# An Antibody Interface with a DUF971 Protein

The target is a DUF971 domain-containing protein from Alphaproteobacteria, and the sequence shown may be one domain of it. Its site combines a helical surface with a short strand and nearby loops. The binder is an antibody Fv.

Target sequence: MSSTYQSFRIEWQGIRIEIRWAPNWTNSSKYPVAHLELISDGRVKLPVTETGYRSHFTSREAVEEHGGPVAFAIAWLDHEAQSETWQCHVDQGKQLSLF

Starting design: VH: EVQLLESGGGLVQPGGSLRLSCAASGFLFLLYDMNWVRQAPGKGLEWVSSIEEDGGDTYYADSLKGRFTISRDNSKNTLYLQMNSLRAEDTAVYYCARQSLFPLSIWGQGTLVTVSS VL: QSVLTQPPSASGTPGQRVTISCTGTSSNVGYISSVSWYQQLPGTAPKLLIYGNNKRASGVPNRFSGSKSGTSASLAISGLRSEDFADYYCGTSLSGSGVFVFGGGTRLEIK

Co-folded model of the target and the binder:
Amino acid sequence: MSSTYQSFRIEWQGIRIEIRWAPNWTNSSKYPVAHLELISDGRVKLPVTETGYRSHFTSREAVEEHGGPVAFAIAWLDHEAQSETWQCHVDQGKQLSLF
Amino acid sequence: EVQLLESGGGLVQPGGSLRLSCAASGFLFLLYDMNWVRQAPGKGLEWVSSIEEDGGDTYYADSLKGRFTISRDNSKNTLYLQMNSLRAEDTAVYYCARQSLFPLSIWGQGTLVTVSS
Amino acid sequence: QSVLTQPPSASGTPGQRVTISCTGTSSNVGYISSVSWYQQLPGTAPKLLIYGNNKRASGVPNRFSGSKSGTSASLAISGLRSEDFADYYCGTSLSGSGVFVFGGGTRLEIK
Repeated sequence: MSSTYQSFRIEWQGIRIEIRWAPNWTNSSKYPVAHLELISDGRVKLPVTETGYRSHFTSREAVEEHGGPVAFAIAWLDHEAQSETWQCHVDQGKQLSLF
Repeated sequence: EVQLLESGGGLVQPGGSLRLSCAASGFLFLLYDMNWVRQAPGKGLEWVSSIEEDGGDTYYADSLKGRFTISRDNSKNTLYLQMNSLRAEDTAVYYCARQSLFPLSIWGQGTLVTVSS
Repeated sequence: QSVLTQPPSASGTPGQRVTISCTGTSSNVGYISSVSWYQQLPGTAPKLLIYGNNKRASGVPNRFSGSKSGTSASLAISGLRSEDFADYYCGTSLSGSGVFVFGGGTRLEIK
């Protein structure tokens, strides 16, 4: 059973991303589970997903500690974007766009 | 209330083994990556190992690879560190820490491991 | 890989402001992209003060603040109080791995 999702739209490194957030994804446990989804426009690759969709079950506390679902998602993307794999992907995209 | 409680420390001879436990309560353990951090007497914090929330991926400090094994039992809300082939330089207080995305947000009080002949 | 460097000590007098630096190598910006700061009072476990470079953990007074510029991060403590005598550590999670690193720690003396 899921609770109502909030939806936020951002642009990150030129990629449009929908962030979906359910702070009370389930209410059957003593400690509610929250759910965060990142969905890139056109399902293009992100540092956290090869397919443009990323599901993350978490606690409300963890997300609120980062200032809410948008701030959490941006912090997560920024952090993982530092990887050599992502940097290589970005550089390859720049090469292709010159054509 | 959120709590982490380490146990299993003690005096052991070089070459010996110990298994540390960390009991978690007050939060949904299976949602969090968990870490071991140690601190030798009079020294700074040294990260030891981490394990992902589902027990899939584990990571170790380079100097400890092969001697220590991190594990977790999500049904018992417990984190473990198996320490083998212990050396004098492994003498330290060992802390259990919960990871919230990046920071180590909650810490236990630690358990002392002393490796001495 | 990259090492987080902190000064081994810092000092100040009550009421003053002190800053503690944490510097990573420029070869991997991810080592510094989300810095957290930890306070360890004498004889106690560390506790989280600052995360995400500049956000205070729950219950941490406003006189603690964090900042980051390039490969360097800073913890600032204003209105210095005697209870701020502690060791302070910076730390970060390495991008693309589950590895965490700490700085060497800074002992803050209140004189």

All structures and outcomes here come from computational prediction, not from experiment. Binder residues carry H: or L: for the heavy or light chain, target residues have no prefix, and numbering is sequential along each chain. Each step is compared with the working design, the best so far.

At the outset, CDR-H1 lies against Tyr31 and the stretch from Phe57 to Ser59. CDR-H3 meets the helical surface, while the light chain reaches Glu65, His66 and the region from His79 to Ser83.

## Around His79, Tyr31 and Ser59

The first step, L:S33G, is predicted to be neutral, and the working design is unchanged. In CDR-L1, L:Ser33 hydrogen-bonds to His79, whereas glycine only grazes His79 and Gln82. H:Phe102 also loses its contact with Ala75. Neither interaction appears essential in this background.

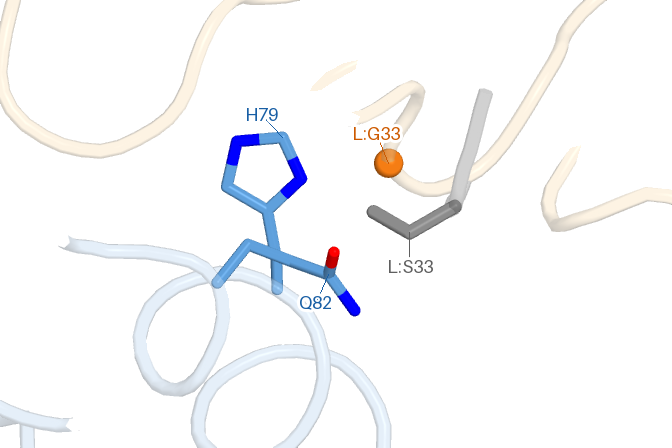
L:S33G beside target His79 and Gln82, with the old side chain in gray, the new residue in orange and target residues in blue. Throughout, dashed lines are the polar contacts of just the one model drawn; only those that persist from model to model count as bonds in the text.

Combining H:L28W with L:V29Y is expected to hurt, and the pair is dropped. H:Leu28 in CDR-H1 rests against Tyr31, while L:Val29 in CDR-L1 has no consistent target contact. The variant cannot be placed reliably on the target. Both substitutions add aromatic bulk that may be hard to accommodate, but neither can be singled out.

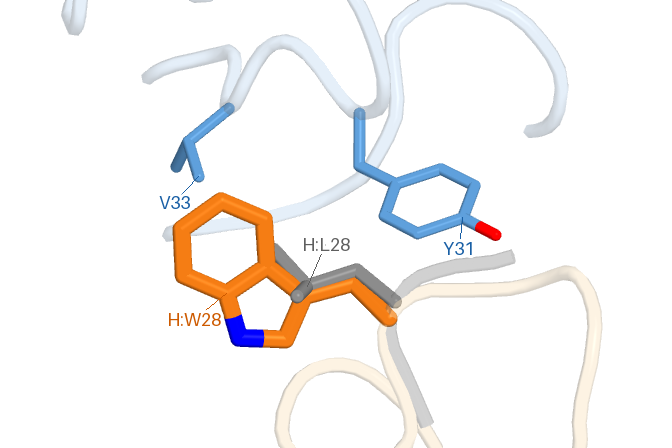
H:L28W with target Tyr31 and Val33.

H:L28I together with H:P103H scores above the working design, and both are carried forward. H:Ile28 keeps the leucine's contact with Tyr31 and adds Pro32, suggesting that its branched shape suits this nonpolar patch. In CDR-H3, H:His103 brushes Glu65 and His66, where proline has no steady partner, and H:Phe102 loses Ala75. The gain could come from either substitution or both.

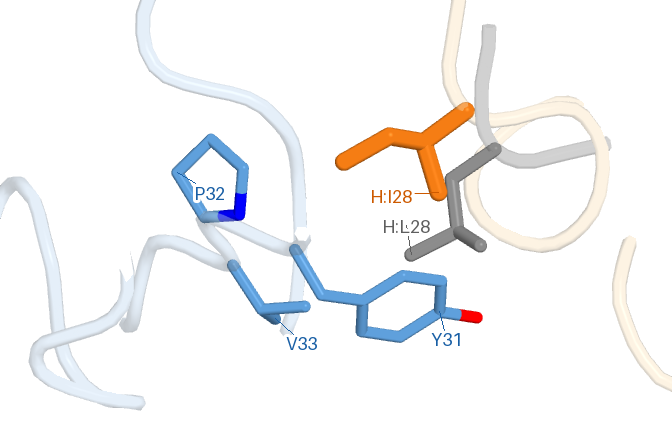
H:L28I with target Tyr31, Pro32 and Val33.

H:Y32K is predicted to be strongly deleterious and is discarded. H:Tyr32 in CDR-H1 forms a hydrogen bond with Ser59, and with lysine the modelled complex becomes uncertain. A flexible, charged chain is probably a poor substitute for a rigid ring that holds a hydroxyl in place.

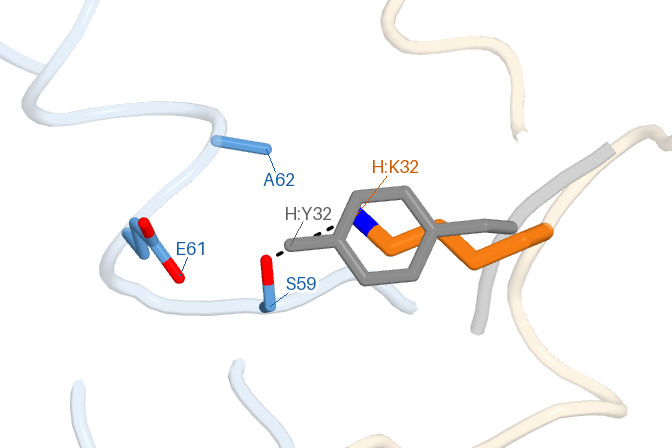
H:Y32K with target Ser59, Glu61 and Ala62.

## The helical surface and its rim

The pairing of H:L30V and L:S95E is expected to reduce affinity, so neither is kept. In CDR-H1, H:Val30 skims Tyr31 just as the leucine does. In CDR-L3, L:Ser95 lies against Ser83, and glutamate extends this contact to His79, Glu80 and Gln82. The wider contact may be offset by placing a negative charge beside Glu80, although the valine could also contribute.

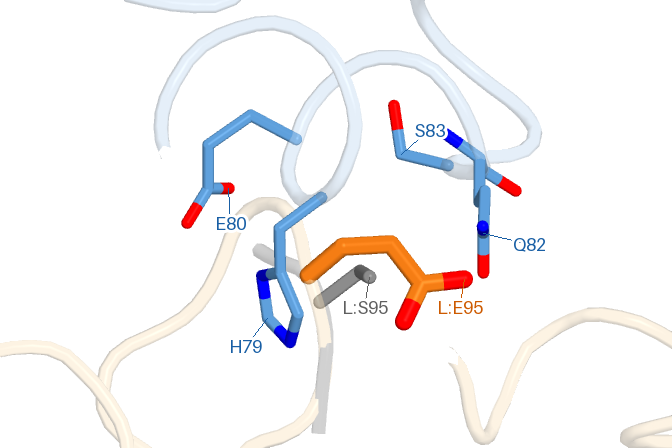
L:S95E with target His79, Glu80, Gln82 and Ser83.

A variant carrying H:Y32F and L:S33N scores below the working design and is set aside. Lacking the hydroxyl, H:Phe32 loses the hydrogen bond to Ser59 and makes only glancing contact with Ser59 and Ala62. L:Asn33 trades the serine's bond to His79 for one to the Asp78 backbone, while lying against His79 and Gln82. The missing hydroxyl is a plausible cause, consistent with H:Y32K, but this step does not isolate it.

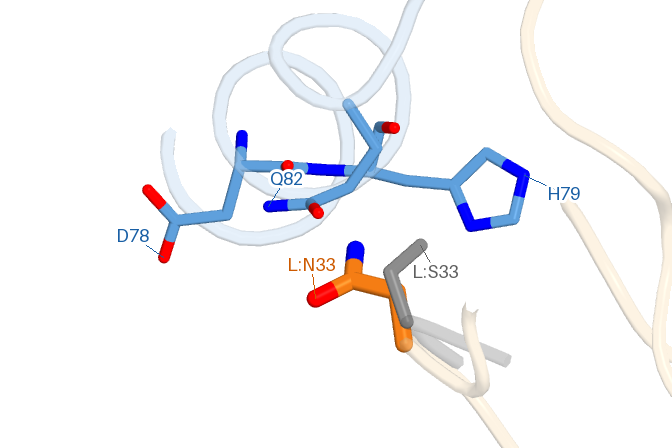
L:S33N with target Asp78, His79 and Gln82.

L:S93K is predicted to boost binding and joins the working design. This CDR-L3 position bonds to His79 through its backbone, an interaction that survives the change of side chain. Lysine adds a salt bridge with Glu80, and this pairing of opposite charges probably explains the gain.

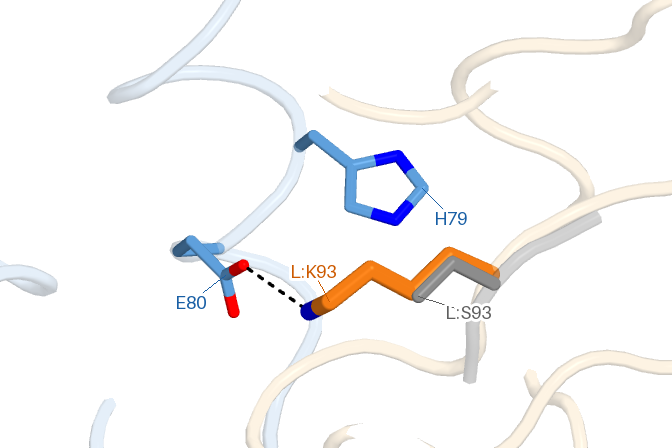
L:S93K with target His79 and Glu80.

With H:L101D, the design scores far below the working design, and leucine stays. H:Leu101 in CDR-H3 nestles against His66, Phe72 and Trp76, whereas the aspartate variant has no dependable placement. Burying a carboxylate among these rings would likely cost both its hydration and the leucine's hydrophobic packing.

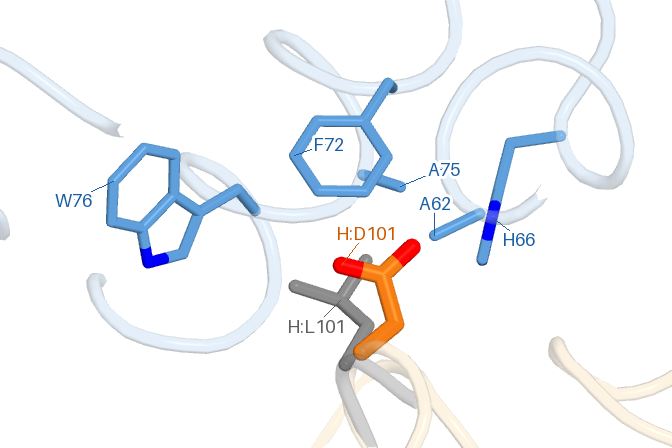
H:L101D, laid onto the earlier design's pose, with target Ala62, His66, Phe72, Ala75 and Trp76.

Together, L:S33G and L:S95D are predicted to diminish binding sharply and are rejected. Glycine again removes the bond from L:Ser33 to His79. L:Ser95, which now bonds to the His79 backbone and lies against Gln82 and Ser83, gives way to an aspartate that scarcely meets the target. The salt bridge from L:Lys93 to Glu80 also disappears. Since L:S33G alone is neutral in the starting design, suspicion falls on the acid near Glu80, though the backgrounds differ.

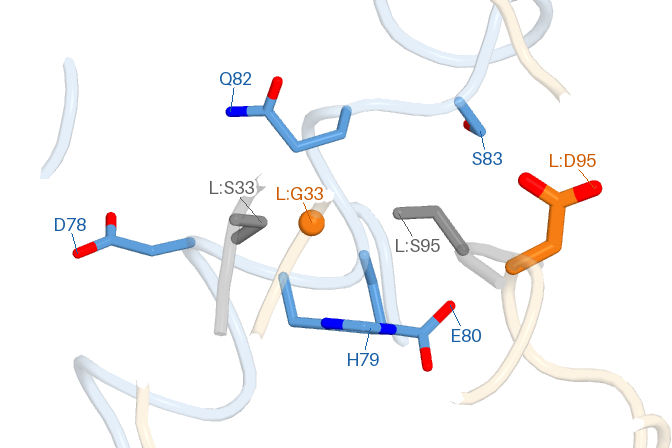
L:S95D and L:S33G with target Asp78, His79, Glu80, Gln82 and Ser83.

H:I28L with L:S95Y is expected to hurt considerably, and neither is retained. The return to leucine gives up Pro32. L:Tyr95 lies against His79, Gln82 and Ser83, bonding to the backbone of Gln82 instead of His79. L:Ser33 likewise switches its bond from His79 to Gln82, while the L:Lys93 salt bridge and a hydrogen bond from H:Ser100 to Glu65 are lost. The large ring may displace the surrounding interface, but its effect cannot be separated from the reversion.

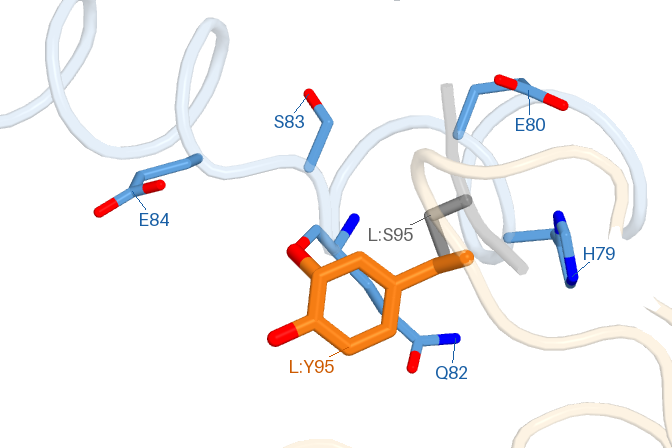
L:S95Y with target His79, Glu80, Gln82, Ser83 and Glu84.

## The contacts of CDR-H1 and CDR-L1

H:L30D is expected to reduce affinity greatly and is not adopted. H:Leu30 has only marginal contact with Tyr31, and aspartate has no steady contact, so direct interactions hardly explain so large an effect. H:Ile28 also loses Pro32, which hints that the new charge alters the loop's shape or position.

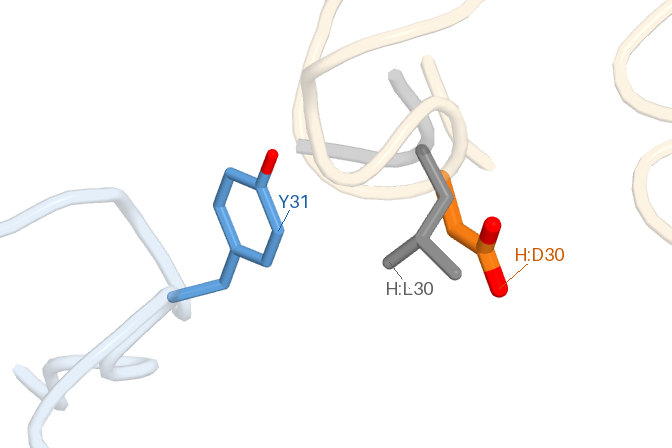
H:L30D with target Tyr31.

The neighbouring substitution H:L31H is predicted to be highly deleterious and is also dropped. H:Leu31 fits against Val33, Phe57, Thr58 and Ser59, spanning loop and strand. With histidine, no trustworthy arrangement of the complex emerges. A flat, polar ring presumably fits this patch less well than an aliphatic side chain.

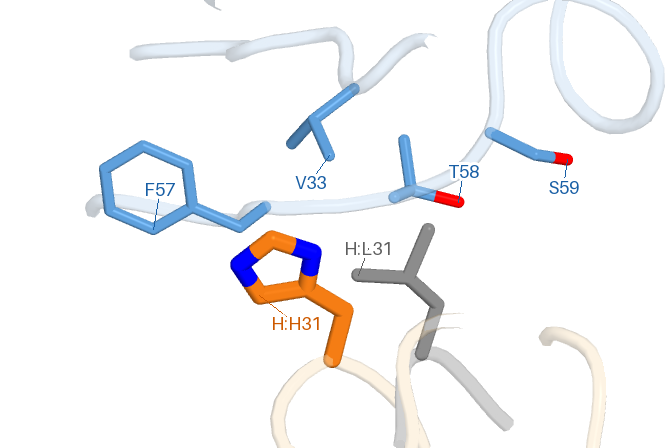
H:L31H with target Val33, Phe57, Thr58 and Ser59.

L:Y31F scores about level with the working design, which keeps its tyrosine. Either ring at this CDR-L1 position only brushes Gln82, so the hydroxyl seems to contribute little to the interface.

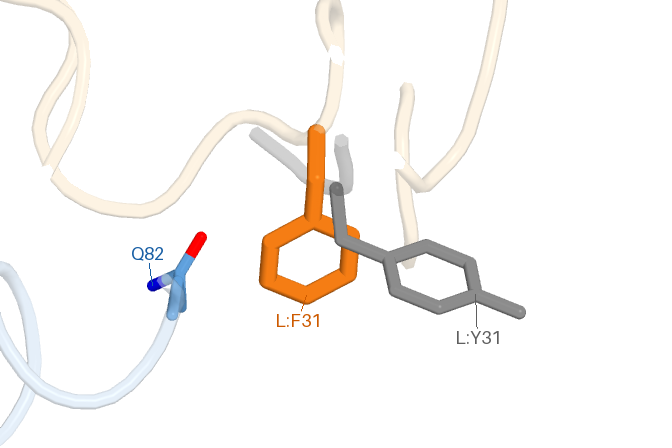
L:Y31F with target Gln82.

## CDR-H2 at the strand and CDR-H3 at the helices

H:E53Q is expected to enhance affinity and enters the working design. H:Glu53 in CDR-H2 has no stable target partner, whereas glutamine hydrogen-bonds to the backbone of Phe57. The side chains are similar in size, but the amide is uncharged and can donate a hydrogen bond, which probably suits the exposed backbone of the strand.

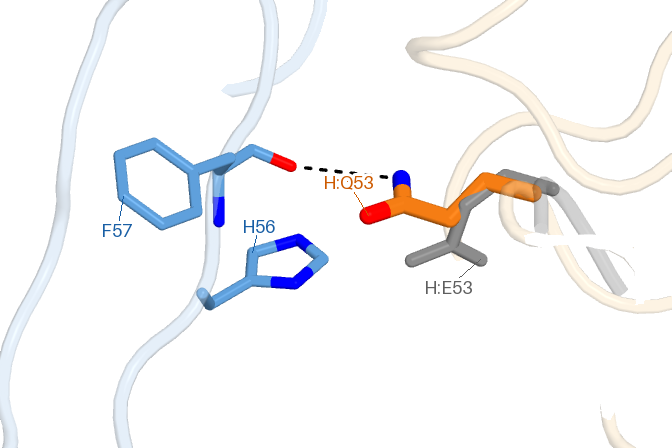
H:E53Q with target His56 and Phe57.

H:F102P is predicted to diminish binding severely, and phenylalanine is retained. H:Phe102 in CDR-H3 rests against Trp76, His79 and Glu80, while proline just reaches His79. H:Ser100 also loses its bond to Glu65, and both H:Leu101 and L:Lys55 lose contact with His66. Besides removing the aromatic surface, proline may therefore distort the loop.

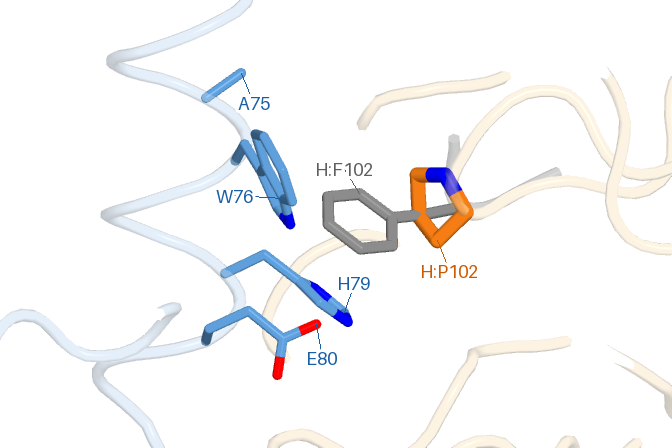
H:F102P with target Ala75, Trp76, His79 and Glu80.

## The interface as a whole

The best design carries H:L28I, H:E53Q, H:P103H and L:S93K. It scores far above the starting design, and its interface is predicted with confidence.

Final design: VH: EVQLLESGGGLVQPGGSLRLSCAASGFIFLLYDMNWVRQAPGKGLEWVSSIEQDGGDTYYADSLKGRFTISRDNSKNTLYLQMNSLRAEDTAVYYCARQSLFHLSIWGQGTLVTVSS VL: QSVLTQPPSASGTPGQRVTISCTGTSSNVGYISSVSWYQQLPGTAPKLLIYGNNKRASGVPNRFSGSKSGTSASLAISGLRSEDFADYYCGTKLSGSGVFVFGGGTRLEIK

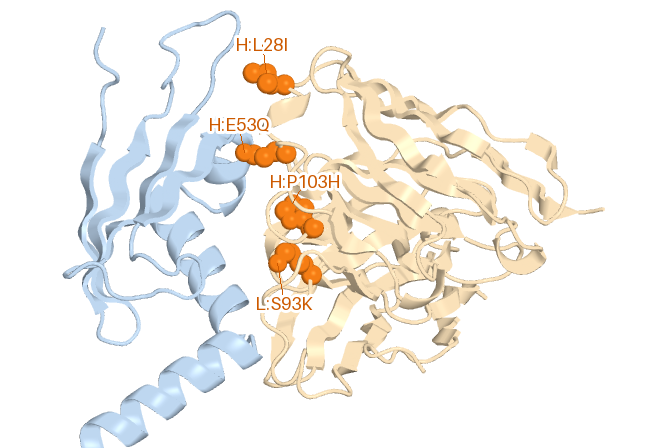
The whole final complex, with the target in pale blue, the binder in pale orange and side chains that differ from the start as orange spheres.

The predictions favor a binder with hydrophobic heavy-chain anchors: H:Leu101 and H:Phe102 on the helical surface around Trp76, and H:Leu31 against the strand. H:Ile28 covers Tyr31 and Pro32, although its benefit is seen only together with H:His103. Around these anchors, the favored polar partners are a tyrosine at H:32 for Ser59, an amide at H:53 for the Phe57 backbone and a positive charge at L:93 for Glu80. A small, neutral serine appears preferable at L:95, though its alternatives are tested only in pairs, while L:33 and L:31 can each lose a hydroxyl with little predicted effect.

The predictions disfavor charged or polar replacements for the leucines at H:30, H:31 and H:101, lysine at H:32, proline at H:102, and probably acidic or bulky residues at L:95. They favor new contacts that match the target's local chemistry and leave the main anchors in place.